# Substitutions in a nanobody designed against RsfS

The target is ribosomal silencing factor RsfS from Bacillota.

Target sequence: METKELTQKICEILDFKKAEDITVMDVAELTVIAENFVVATGLNTQHVNSLAENLEDELAKIGVEPIRTEGMREGRWAVLDYGSVIVHIFNDETRLLYSLDKLWGRADNVTKFGRE

Starting nanobody (numbered sequentially, like the target): EVQLLESGGGEVQPGGSLRLSCAASGFLSGPSMDSWYRQAPGKQREWVSTIILLDIPFYAESVKGRFTISRDNAKNTLYLQMSSLRAEDTAVYYCAKIIIVREDGESVVLEYWGQGTLVTVKP

Predicted starting complex, target first:
Amino acid sequence: METKELTQKICEILDFKKAEDITVMDVAELTVIAENFVVATGLNTQHVNSLAENLEDELAKIGVEPIRTEGMREGRWAVLDYGSVIVHIFNDETRLLYSLDKLWGRADNVTKFGRE
Amino acid sequence: EVQLLESGGGEVQPGGSLRLSCAASGFLSGPSMDSWYRQAPGKQREWVSTIILLDIPFYAESVKGRFTISRDNAKNTLYLQMSSLRAEDTAVYYCAKIIIVREDGESVVLEYWGQGTLVTVKP
């Protein structure tokens, strides 16, 4: 699946599951590991865990599996590596402290999902 | 109590290589952001590199392609492999670890810094 198509699908799943502040970062110039990050916020520890599990389950239905994951049951910062796209799901306070989009984001590499 | 100790600094010729290590003692639990910073005499401390969950690395533009951050979580050790060293890389290099832990039902941010290791690239 192409990076843009995969990114869109991930955002749609997270949005359907009520993740907040879904943000896409073009990180190709920041790291060699991925082309995009998708960053999202869960309301609490259980919502972060649920978002991570539901995302993995929904993508599995279309044959897309993560290469590796970390933090899937901790509820503070879950990371799912889908190759060209890496998904970061934070709880609220962890999002504020490790603000990937604020630390390494610019106007030209950050896009908010779902705002019109 | 968590302590960070850098090692591997020293003198090197231009174009040379060094590997810095940052050993953490004590128990560290939870997500962390491990970083290297450097400070040349008379200058502000500048960010060099960060590694986050899944060992995803980030680099300052001035070191991209020359430095490689890595870590060994089994040994609680952070590394910085430096190559193609230049005079402007001369500095005291510091490691830092930022951890979020729970205390009394709240999340608390803990920052840990090492004492630094000197890297000198000869003219």

All structures and effects reported here come from computational prediction rather than measurement.

1. The first step is L53P, in CDR2. The starting nanobody cannot be placed reliably on the target, so the partners of Leu53 are unknown. The variant ranks better and becomes the parent sequence, the reference for further substitutions. Pro53 rests against target strand residues Glu70, Trp77 and Val79, and its ring may hold the loop in a shape that fits this surface.

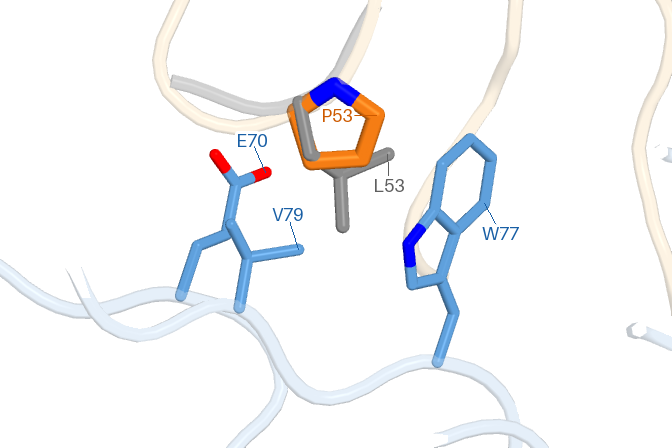
L53P beside target Glu70, Trp77 and Val79, with the old side chain in gray, the new one in orange and target residues in blue. These views use one predicted model apiece and draw its polar contacts as dashes; the discussion ignores those that don't recur across predictions.

2. F58L replaces a CDR2 phenylalanine that contacts target Leu30, Thr31, Phe37 and Trp104. Predicted affinity is higher, and the substitution is kept. Leu58 retains these partners except Leu30, which now meets binder Trp47 and forms a backbone hydrogen bond with binder Tyr59. Binder Met33 also reaches target Trp104. The smaller hydrophobic side chain probably lets its neighbors settle closer to the target.

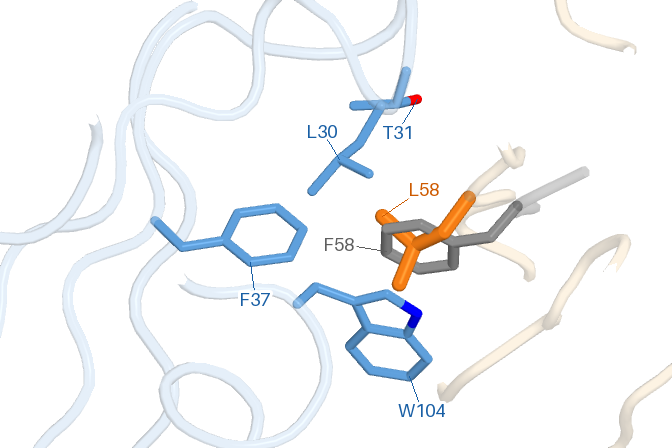
F58L with target Leu30, Thr31, Phe37 and Trp104.

3. I98V shortens a CDR3 residue that lies against target Leu97 and Tyr98, with a backbone hydrogen bond to the latter. The predicted effect is positive, and Val98 joins the parent sequence. The valine has no persistent target contact, but binder Ile100 gains packing and a backbone hydrogen bond with target Arg76. Binder Leu58 trades target Thr31 and Trp104 for Leu30, which binder Lys64 releases. The benefit therefore seems indirect, perhaps a repositioning of CDR3.

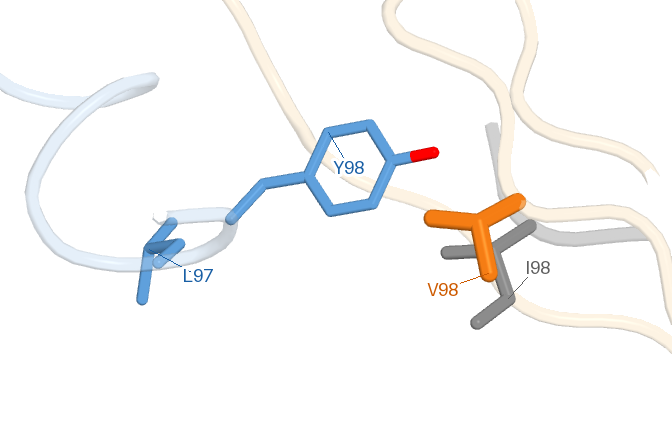
I98V with target Leu97 and Tyr98.

4. P53N changes the CDR2 proline, which at this stage touches target Trp77 and Val79. The variant ranks far worse, so proline stays. Asn53 contacts the same residues as well as Glu70, while binder Ile100 loses target Trp77. Contacts alone explain little of so large a drop. Since leucine is also less favorable here, the backbone constraint of proline may be what matters.

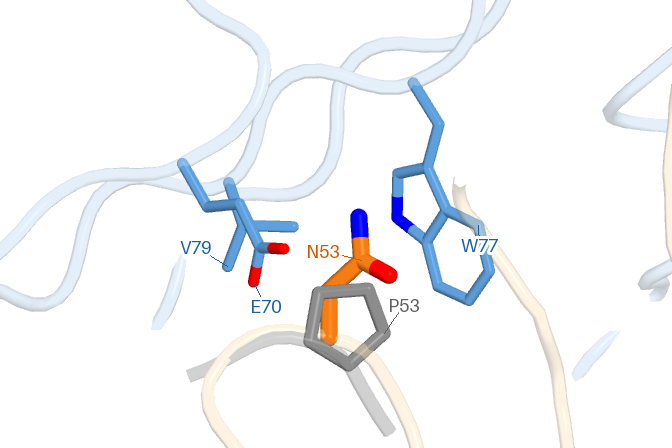
P53N with target Glu70, Trp77 and Val79.

5. I56V trims a CDR2 side chain that sits against target Ile33 and Ile86. Predicted affinity is much lower, and the substitution is dropped. Val56 keeps target Ile86 but exchanges Ile33 for Phe37. In CDR3, Ile100 separates from target Arg76 and Trp77, although Arg102 gains a salt bridge with target Glu93. The extra carbon of isoleucine may be needed to fill this hydrophobic site and keep the nanobody seated.

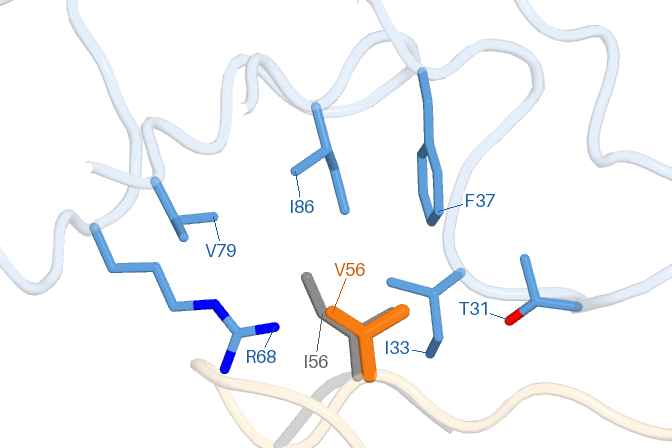
I56V with target Ile33, Phe37, Ile86 and nearby residues.

6. M33W enlarges a CDR1 residue that only grazes target Leu103. The result is a poorer predicted binder, and Met33 is retained. Trp33 spreads across target Trp77, Leu96, Ser99 and Leu103, while binder Arg102 approaches the like charge of target Arg76. The broader packing does not account for the decline; the rigid indole may simply fit less comfortably than flexible methionine.

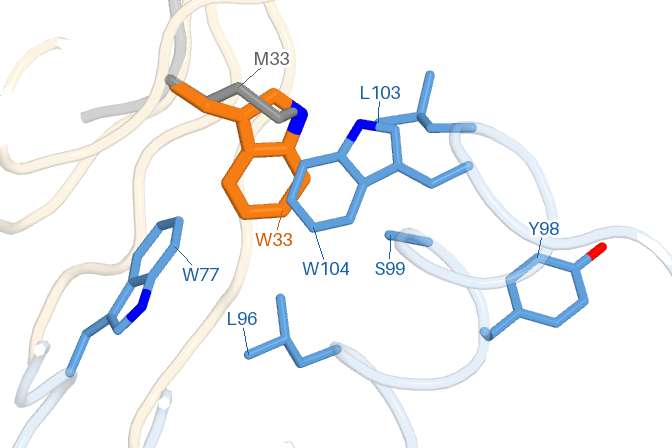
M33W with target residues including Trp77, Leu96, Ser99 and Leu103.

7. S107D places a negative charge in CDR3, where serine lightly brushes target Arg76, Asn91 and Glu93. This variant ranks better and is the new parent sequence. Asp107 lies against target Arg76 and hydrogen bonds to Asn91. Binder Arg102 gains a hydrogen bond to the backbone of target Glu74, close to Arg76, and binder Leu58 regains target Trp104. The carboxylate plausibly offsets repulsion between the neighboring arginines.

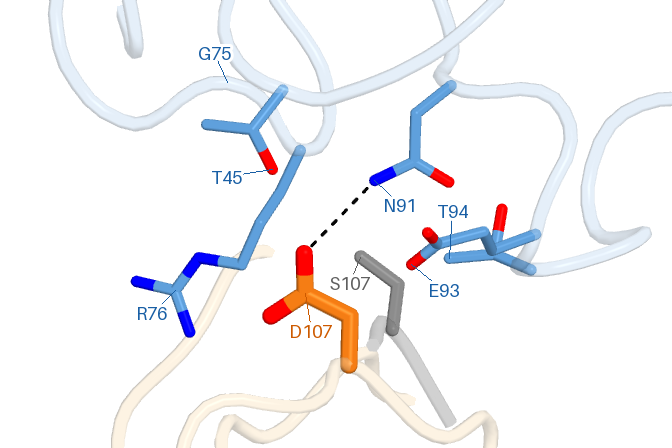
S107D with target Arg76, Asn91, Glu93 and their neighbors.

8. S29Y introduces an aromatic ring at a CDR1 position in marginal contact with target Arg76. The predicted effect is negative, leaving the parent sequence unchanged. Tyr29 hydrogen bonds to target Glu74, and binder Pro31 and Ile100 gain backbone hydrogen bonds to target Tyr98. These added interactions offer no explanation for the lower rank.

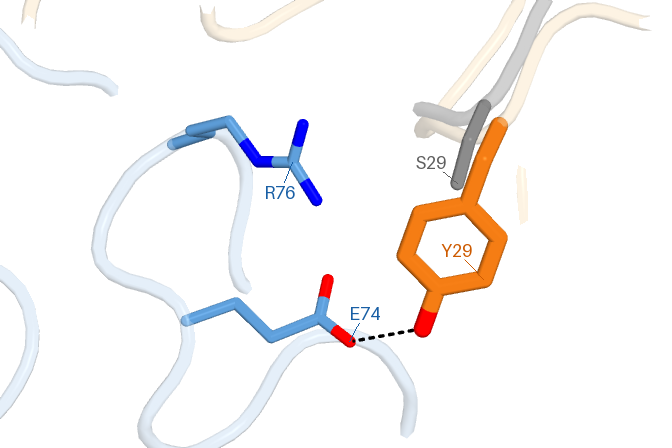
S29Y with target Glu74 and Arg76.

9. I52Q puts an amide in place of a CDR2 isoleucine that contacts target Phe37 and Trp77. Predicted affinity is far lower, and Ile52 stays. Gln52 keeps target Trp77 but leaves Phe37 for Trp104, to which it hydrogen bonds. The nanobody shifts on the target, with binder Pro31 losing Arg76 and Trp77, and binder Trp47 losing Leu30. A polar, unbranched side chain appears ill suited to this aromatic patch.

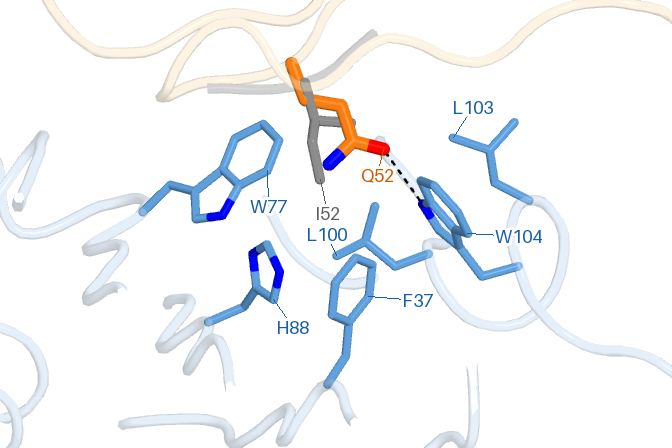
I52Q with target residues including Phe37, Trp77 and Trp104.

10. R102I exchanges the CDR3 arginine that lies alongside target Arg76 and hydrogen bonds to the Glu74 backbone. The variant ranks worse and is set aside. Ile102 still touches target Arg76, but the bond to Glu74 is gone, and binder Asp107 loses target Arg76 and Asn91. This polar network seems to be worth more than relief from the like-charge pairing.

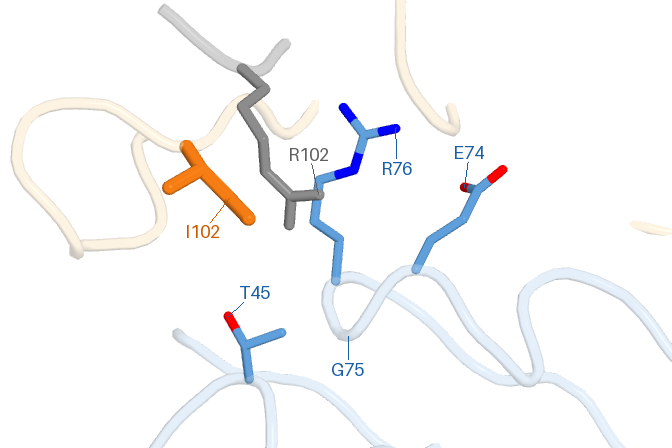
R102I with target Thr45, Glu74, Gly75 and Arg76.

11. T50P alters a CDR2 residue resting on target Leu103. It gives a poorer predicted binder and is not carried forward. Pro50 contacts target Trp104 instead, and binder Met33 also gains that tryptophan. Proline lacks a backbone amide hydrogen and may distort the strand leading into the loop.

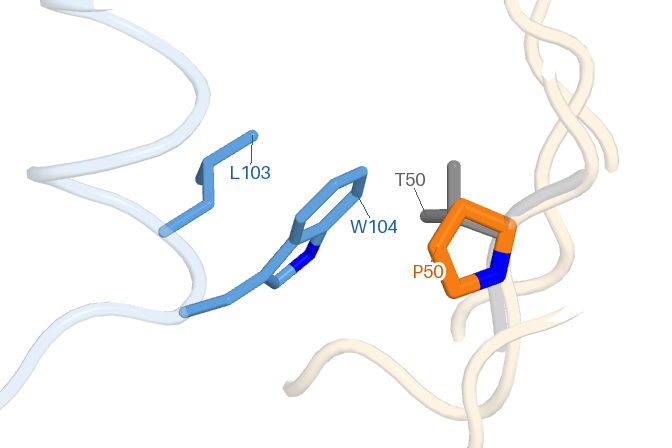
T50P with target Leu103 and Trp104.

12. L58Y replaces the CDR2 leucine that now contacts target Leu30, Phe37 and Trp104. The predicted effect is strongly negative, so leucine remains. Tyr58 gains target Thr31 and loses Phe37. Target Leu30 loses both its packing with binder Trp47 and its backbone hydrogen bond with binder Tyr59. Both are also absent with Phe58, suggesting that an aromatic ring holds this segment away from the target.

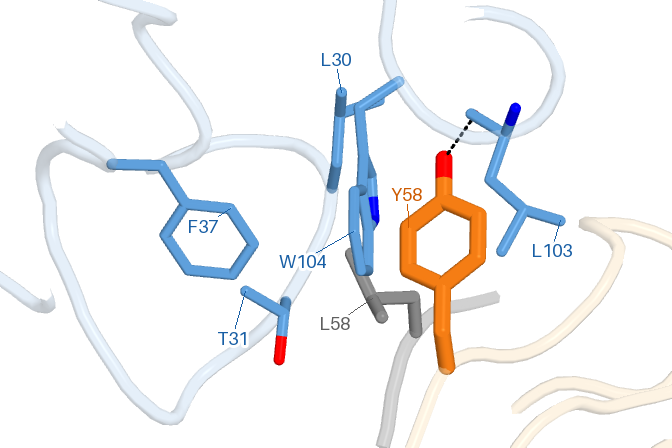
L58Y with target Leu30, Thr31, Phe37, Leu103 and Trp104.

13. L54G removes a CDR2 side chain that covers target Arg68, Thr69, Glu70 and Val79, at a position with backbone hydrogen bonds to Arg68 and Glu70. The variant ranks much worse and is discarded. Gly54 preserves the hydrogen bonds but none of the packing, and binder Pro53 loses target Val79. Backbone bonding alone appears insufficient, and glycine may also loosen the loop.

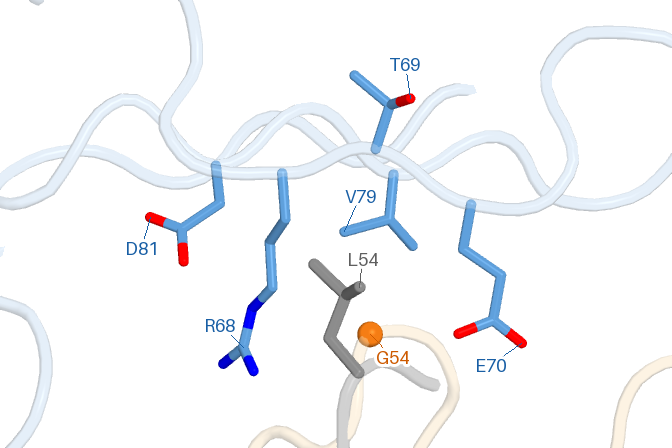
L54G with target Arg68, Thr69, Glu70, Val79 and Asp81.

14. L58W substitutes tryptophan for the binder leucine set among target Leu30, Phe37 and Trp104. Predicted affinity is sharply lower, and the parent sequence stands. Trp58 keeps those partners and adds target Val27 and Thr31. However, binder Trp47 and Tyr59 again lose their interactions with target Leu30, and binder Lys64 loses its hydrogen bond to the target Ala28 backbone. As with tyrosine, bulk probably displaces the neighbors.

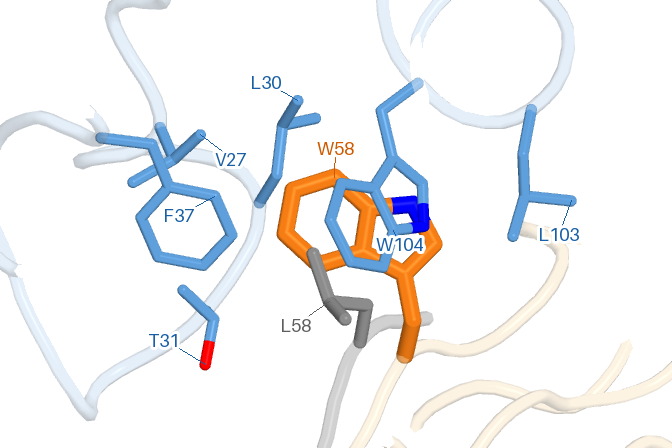
L58W with target Val27, Leu30, Thr31, Phe37, Leu103 and Trp104.

15. I52M places a flexible hydrophobic chain where the CDR2 isoleucine meets target Phe37 and Trp77. The variant ranks worse and is not adopted. Met52 contacts target Trp77, Leu100 and Trp104 but, like glutamine, misses Phe37. Its milder penalty suggests that hydrophobicity helps here, while the branched shape of isoleucine provides the closer fit.

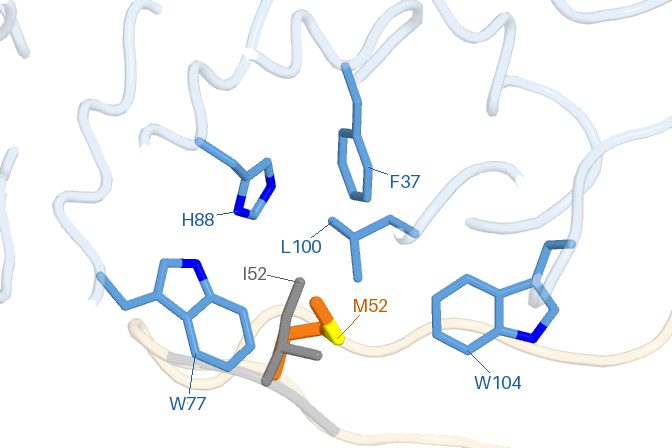
I52M with target Phe37, Trp77, His88, Leu100 and Trp104.

16. L54Q swaps the CDR2 leucine lying over target Arg68, Thr69, Glu70 and Val79 for a polar residue of similar size. This is a far poorer predicted binder, and Leu54 is kept. The modelled complex is too uncertain for contacts to be assigned. Together with the glycine result, the outcome suggests a need for nonpolar bulk, despite the charged target residues nearby.

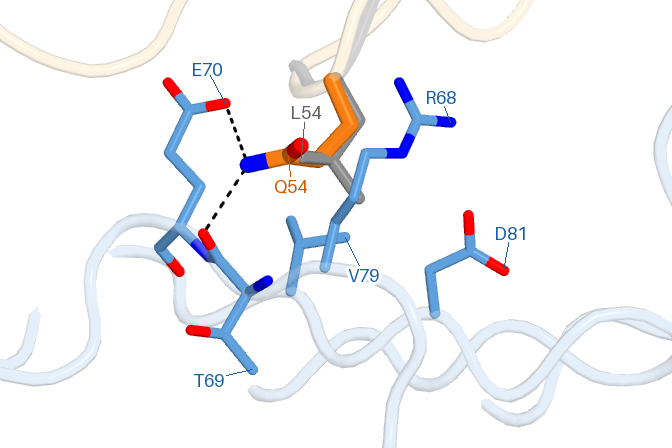
L54Q with target Arg68, Thr69, Glu70, Val79 and Asp81.

17. I100L moves the branch point of a CDR3 residue that contacts target Arg76, Trp77, Thr94 and Leu96 and makes a backbone hydrogen bond to Arg76. The predicted effect is negative, and isoleucine is retained. Binder Leu100 touches target Arg76, Glu93 and Leu96, but gives up Trp77, Thr94 and the hydrogen bond. Branching next to the backbone may help orient this part of the loop.

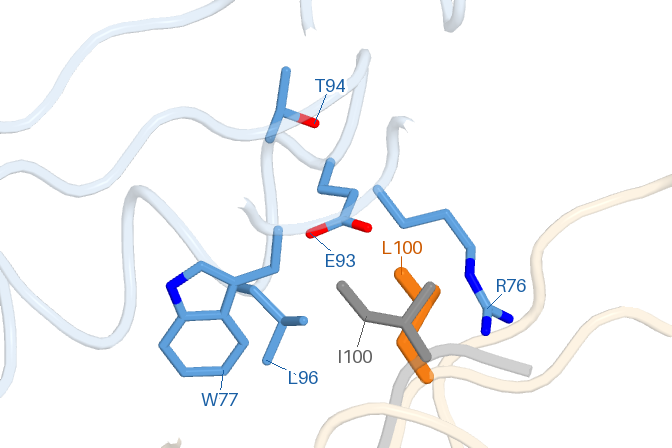
I100L with target Arg76, Trp77, Glu93, Thr94 and Leu96.

The best design in the series is L53P+F58L+I98V+S107D, the parent sequence from step 7 onward. It ranks far better than the starting nanobody, and its interface is predicted with confidence.

Final sequence: EVQLLESGGGEVQPGGSLRLSCAASGFLSGPSMDSWYRQAPGKQREWVSTIIPLDIPLYAESVKGRFTISRDNAKNTLYLQMSSLRAEDTAVYYCAKVIIVREDGEDVVLEYWGQGTLVTVKP

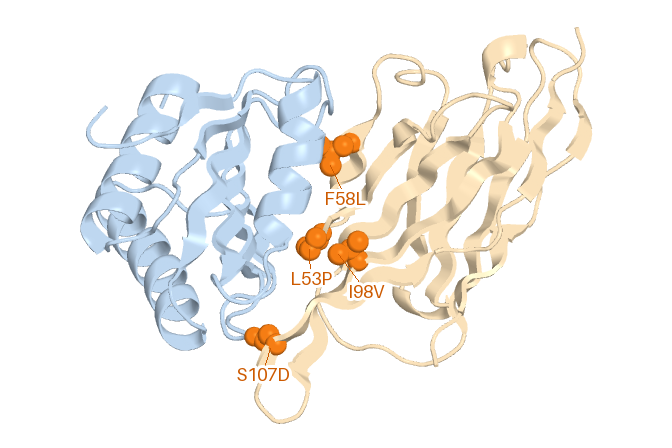
The final complex, with the target in pale blue, the nanobody in pale orange and the side chains of L53P+F58L+I98V+S107D as orange spheres.

Against RsfS, the predictions favor an interface carried mainly by closely fitted nonpolar residues in CDR2. These are branched Ile52 against target Phe37 and Trp77, rigid Pro53 on Trp77 and Val79, Leu54 along the Arg68 to Glu70 strand, and Ile56 against Ile33 and Ile86. At binder position 58 they favor leucine, which appears to leave room for binder Trp47 and Tyr59 to engage target Leu30. In CDR3 they favor the smaller valine at 98, with Ile100, Arg102 and acidic Asp107 supplying packing and hydrogen bonds around target Arg76.

The predictions disfavor aromatic rings at binder positions 29, 33 and 58, amides at 52, 53 and 54, smaller side chains at 54 and 56, proline at 50 and isoleucine at 102. Even conservative exchanges at 52 and 100 lower predicted affinity, and a side chain that preserves its neighbors' interactions tends to rank above one that merely touches more of the target.